The target was Bud emergence protein 1 from Saccharomycetales.

Target sequence: GPLGSLYAIVLYDFKAEKADELTTYVGENLFICAHHNCEWFIAKPIGRLGGPGLVPVGFVSIIDIATGYATGNDVIEDIKSVNLPTVQEWKSNIARYKASNISLGSVE

Starting minibinder: SKAKEALAIFLNNYLVILANRRRRILKRKFELEEKPPSKKDKKEIERLQKEADEVGEKIIDVLLQLFVVEEELKQ

In silico complex, binder last:
């Protein structure tokens, strides 16, 4: 089936300390693309350049898009609800995507 | 490159449009689900879910492209 994503709001400023981390600021909206051991999310900020990159799961709140409120679930429940991929699965999907499609950037 | 920067900006803007569209669809679906559904409402709920899934697939496609393009721009 199709890959899922989660919608989140940043609770605390996070300053990236490694190249694969995403600096992000309280109140920002993120798409959550993948997880690493339920400890880190790969996230992409909505509405600005930057990312994707790693953000700690505890620094964001998963939001029910329909209501605009926090889901109130354990992070594992939210991951399961959309079949959120692991980081390794996400990277494999990017590789498969590249192999079967040509993006505008790749055609250059 | 300038072409890749322009694509990233376009894709980031398109992502906002898709996110807002999906939110509106799901909010409408939620409103219908708050009351006992009629036959008409059950059909509309199903239609809205299908539409939300279609937009969700586009969101994932855009996220995959953004992952590639924005990583290339870091280099």

All structures and effects on binding were computed with a model, not measured.

## Trial 1

With A3V+A8V+L15E, predicted affinity fell far below that of the starting design. On the binder's first helix, L15 had rested against target F31, while A8 only grazed target L49 and A3 had no stable partner. The variant could not be placed reliably on the target. A charge beside the F31 ring was a plausible cause, though the swaps were not separated.

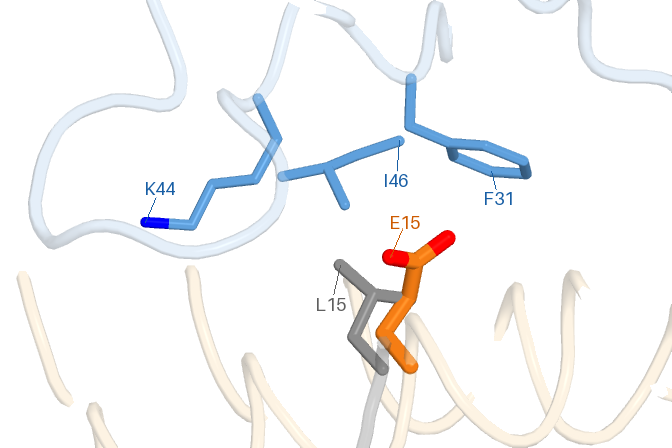
L15E with target F31, K44 and I46, showing the old side chain in gray, the new one in orange and target residues in blue. Throughout, dashed lines are the polar contacts of just the one model drawn; the description keeps to bonds found in a majority of the models.

## Trial 2

L15M came out behind the starting design in the prediction. Methionine kept the contact with target F31 and also reached target K44, so lost contacts did not explain the result. Branched leucine may have fitted better than the more flexible chain.

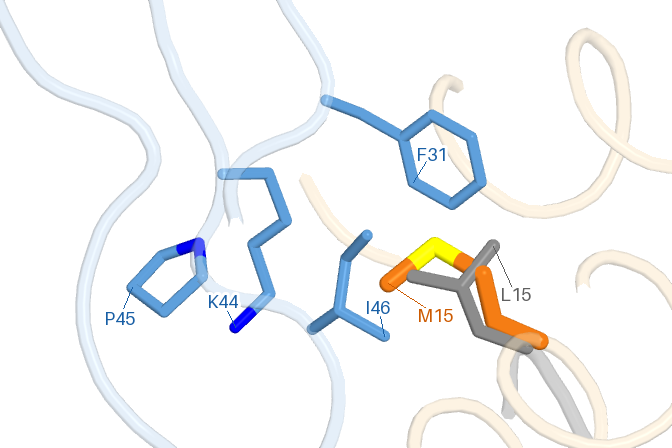
L15M with target F31, K44, P45 and I46.

## Trial 3

The predicted effect of S1N+L66E was strongly negative. Binder position 1 had no lasting contact in either form. On the second helix, E66 still lay against target K44 and added a salt bridge to it. However, binder N12 traded its hydrogen bond to K44 for one to the target G47 backbone, and binder L63 lost target C33 and W90. This rearrangement may have cost more than the charge pair returned.

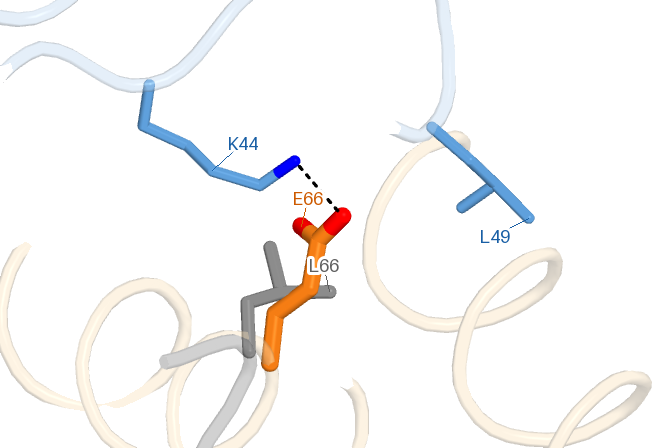
L66E beside target K44 and L49.

## Trial 4

F30V+Q65Y+F67W was predicted to bind worse than the starting design. Binder F30 had leaned on target A66 and T67, whereas the smaller valine only brushed A66. Binder Y65 kept target Y97 and added L104. Binder W67 retained target P52 and I94 but exchanged W90 for I42. No single swap could be blamed.

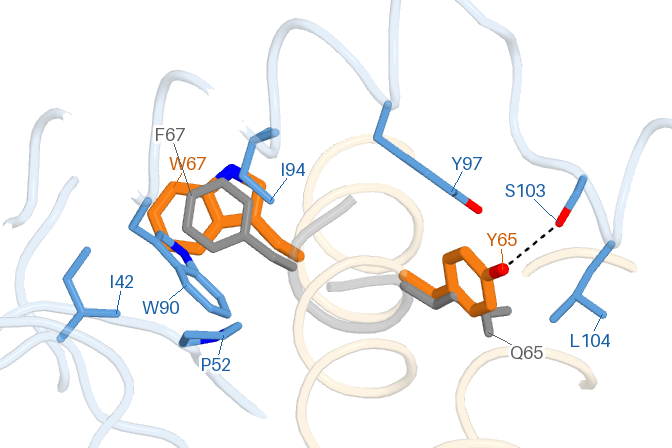
F67W and Q65Y with target I42, P52, W90, I94, Y97, S103 and L104.

## Trial 5

L64D+E70Y scored far below the starting design, and the model found no reliable bound arrangement. Binder L64 had sat against target W90, I94 and Y97, a hydrophobic surface poorly suited to aspartate. Binder E70 had formed a salt bridge with target K44, which tyrosine could not replace. Either loss might have mattered.

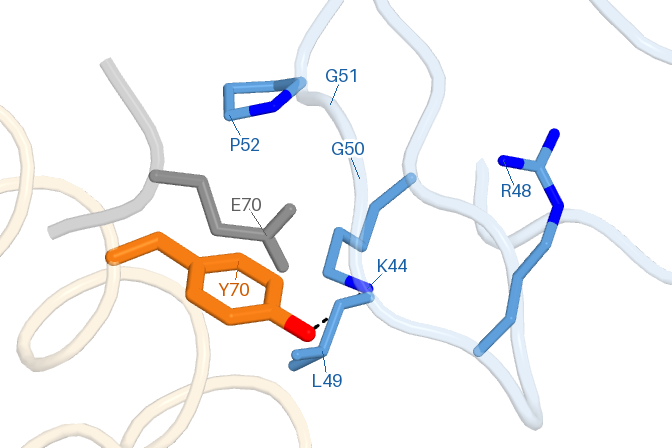
E70Y with target K44, R48, L49, G50, G51 and P52.

## Trial 6

E70Y alone came out ahead in the prediction and became the running best. Tyrosine gave up the salt bridge to target K44, kept a hydrogen bond to the G50 backbone, and spread across G50, G51 and P52. Glycines leave the backbone exposed, which probably suited a flat ring. Binder F67 also gained target C33 and I42, while binder V16 lost target I46. This result pointed to L64D as the damaging swap in trial 5.

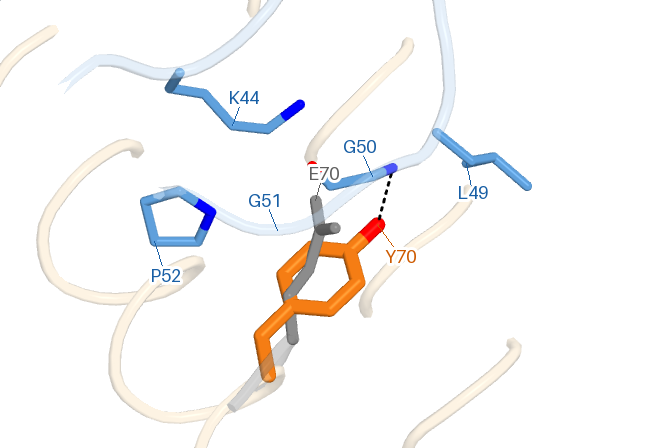
E70Y with target K44, L49, G50, G51 and P52.

## Trial 7

E57K left predicted affinity about level and was not kept. This second-helix position moved from target P2 to L3, and binder L66 picked up target K44. Neither glutamate nor lysine formed a salt bridge with the target, perhaps explaining why reversing the charge mattered little.

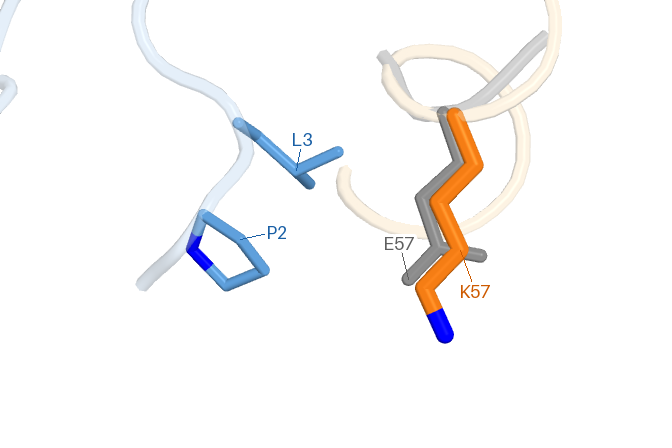
E57K near target P2 and L3.

## Trial 8

After F67I, predicted affinity fell sharply. In the running best, binder F67 had nestled among target C33, I42, P52, W90 and I94; with isoleucine, no dependable complex emerged. Hydrophobicity alone seemed insufficient here, since a shorter, branched side chain probably could not span the space filled by the ring.

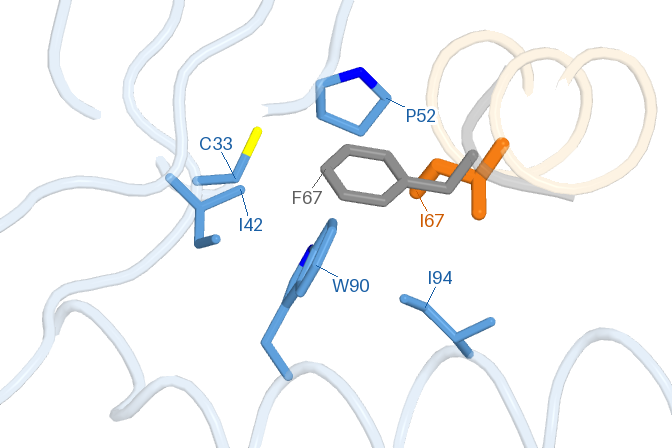
F67I with target C33, I42, P52, W90 and I94.

## Trial 9

D53K+D61L+L64M was predicted to bind better, and these second-helix swaps joined E70Y in the running best. Binder D61 had hardly reached target Y97, whereas leucine settled against its ring. Binder M64 contacted target W90, I94 and Y97, where L64 had met W90, N93 and I94. Binder position 53 still had no regular partner. More nonpolar cover for Y97 was a reasonable explanation, but no swap was isolated, and other contacts shifted too, with binder L15 and L66 gaining target K44.

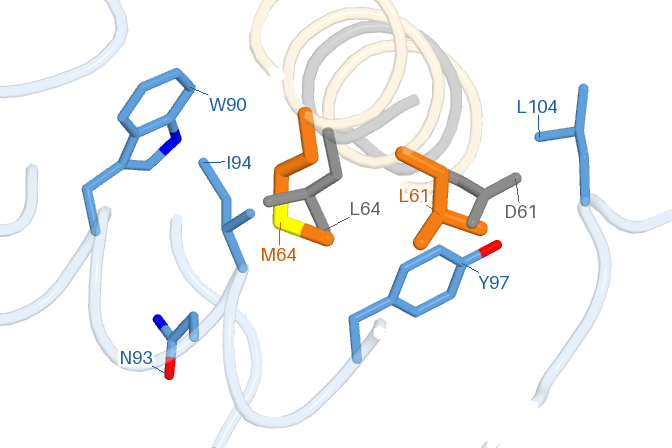
L64M and D61L with target W90, N93, I94, Y97 and L104.

## Trial 10

E57K, applied to the new running best, scored about the same as that design and was dropped. This time neither side chain held a contact with the target. Binder K74 gained a hydrogen bond to the target A19 backbone without evident benefit.

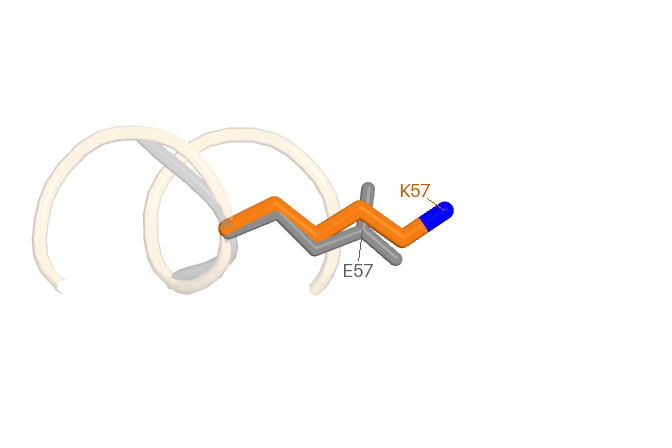
E57K, with no target residue close enough to draw.

## Trial 11

For F30N+E31K the predicted effect was positive, and both first-helix swaps were carried forward. Asparagine only skimmed target A66 and T67, where phenylalanine had made fuller contact, and binder position 31 engaged nothing consistently before or after. Binder L26 lost target I65. Binder K74 gained the hydrogen bond to target A19, but that bond had brought no advantage in trial 10. The contacts did not explain the improvement.

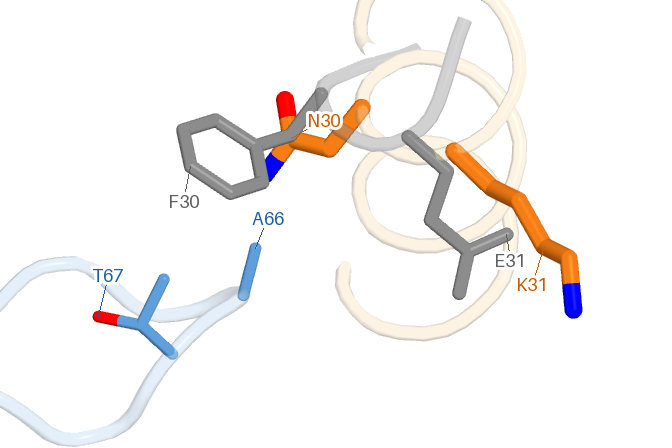
F30N and E31K with target A66 and T67.

## Trial 12

I60Q+F67Y scored below the running best. Binder I60 had lain against target L3 and G4; glutamine lost L3 but formed hydrogen bonds to the G4 backbone and S5. Binder Y67 kept target P52 and I94 and added W90. Both swaps put polar groups where nonpolar side chains had been, and stripping water from those groups may have outweighed the new contacts. Their separate effects remained unknown.

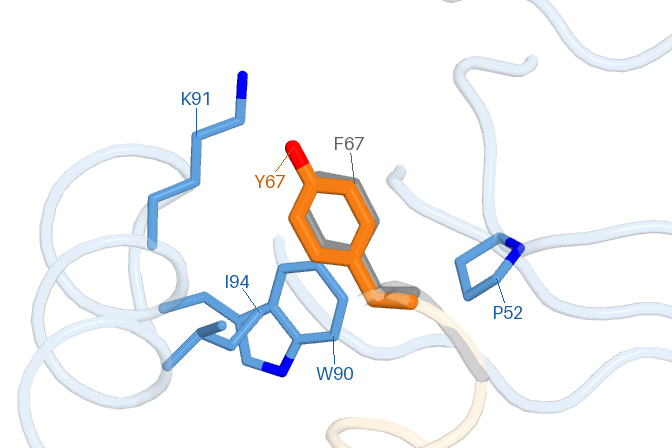
F67Y among target P52, W90, K91 and I94.

## Trial 13

N12D made no appreciable difference to the prediction and was not retained. The hydrogen bond from this first-helix position to target K44 became a salt bridge, and contact with target L49 persisted, while binder L61 lost target Y97. A neutral polar partner apparently served K44 about as well as a charged one.

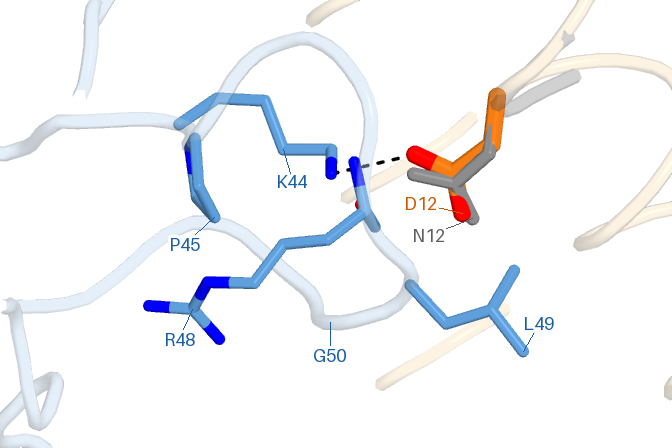
N12D with target K44, P45, R48, L49 and G50.

## Trial 14

N12D+M64F+Y70A came out behind the running best in the prediction. Binder D12 again paired with target K44 and also reached R48, while binder F64 kept methionine's partners, target W90, N93, I94 and Y97. Binder A70 lost the hydrogen bond and packing at target G50 and scarcely met G51. Removing tyrosine seemed the likeliest cause, although a poorer fit of the rigid F64 ring could not be excluded.

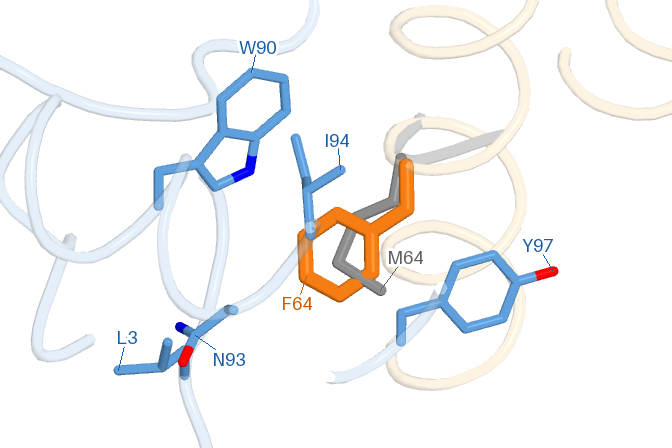
M64F with target L3, W90, N93, I94 and Y97.

## Trial 15

With V68I, predicted affinity was essentially unchanged, so valine stayed. The larger side chain kept target K98 and extended to I94 and Y97 on the same target helix. Touching more residues did not translate into a computed gain.

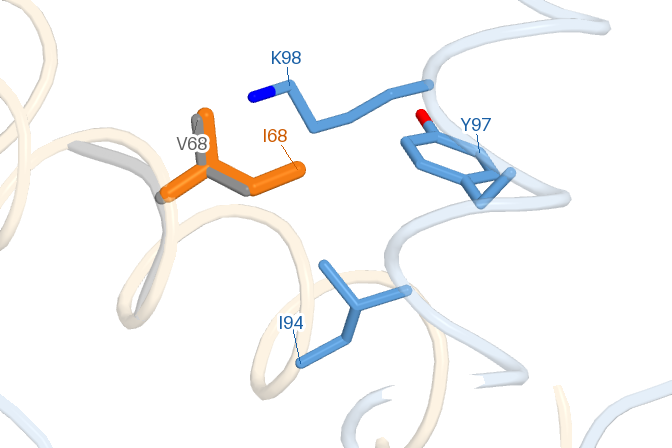
V68I beside target I94, Y97 and K98.

## Trial 16

N12D+M64N was predicted to bind far worse than the running best. Binder D12 formed its salt bridge with target K44, but binder N64 lost target W90 and N93, keeping only I94 and Y97. The binder shifted on the target, and its L15, L61 and L63 lost target K44, Y97 and C33, respectively. Since N12D alone had been neutral, the short polar side chain at 64 was probably responsible, echoing L64D.

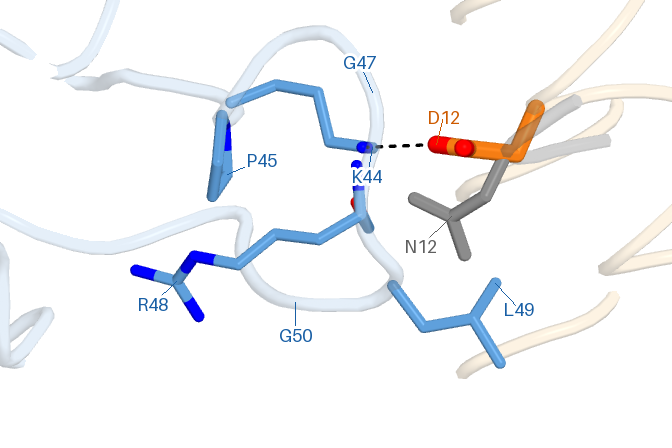
N12D with target K44, P45, G47, R48, L49 and G50.

## The final design

The overall best came from trial 11. It carried F30N+E31K+D53K+D61L+L64M+E70Y and was predicted to bind far better than the start, with a confidently modelled interface.

Final sequence: SKAKEALAIFLNNYLVILANRRRRILKRKNKLEEKPPSKKDKKEIERLQKEAKEVGEKIILVLMQLFVVYEELKQ

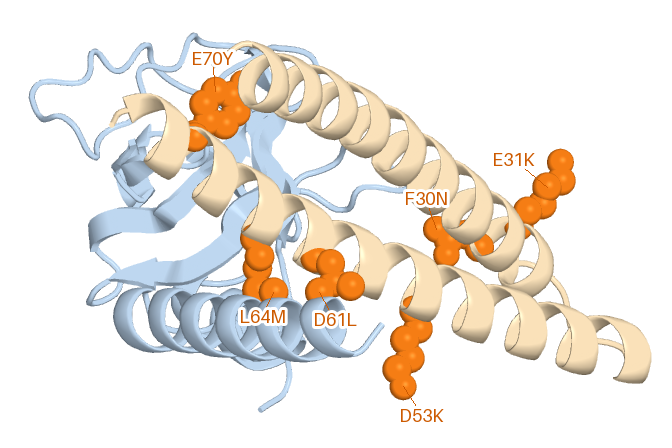
The whole final complex, with the target in pale blue, the binder in pale orange and side chains that differ from the start as orange spheres.

The predictions favored a hydrophobic face on the binder's second helix, set against target W90, I94 and Y97. Leucine or methionine suited binder position 64, and phenylalanine suited 67. Leucine at 61 reached target Y97, though it was tried only in combination. The clearest single gain was tyrosine at binder position 70, lying along the target's G50 and G51.

On the first helix, the model preferred leucine at 15 against target F31 and accepted asparagine or aspartate at 12 beside target K44. Binder A19, I59 and L63 also covered F31 but were never varied. Binder positions 57 and 68 tolerated the swaps tried.

The predictions argued against isoleucine at binder position 67 and short polar or charged residues at 64. Combined swaps also cast doubt on glutamate at 15 or 66, glutamine at 60, other aromatics at 67 and alanine at 70. Added salt bridges to target K44 never accompanied a predicted gain, so the model appeared to favor well-fitted nonpolar and aromatic surfaces over extra charge pairs.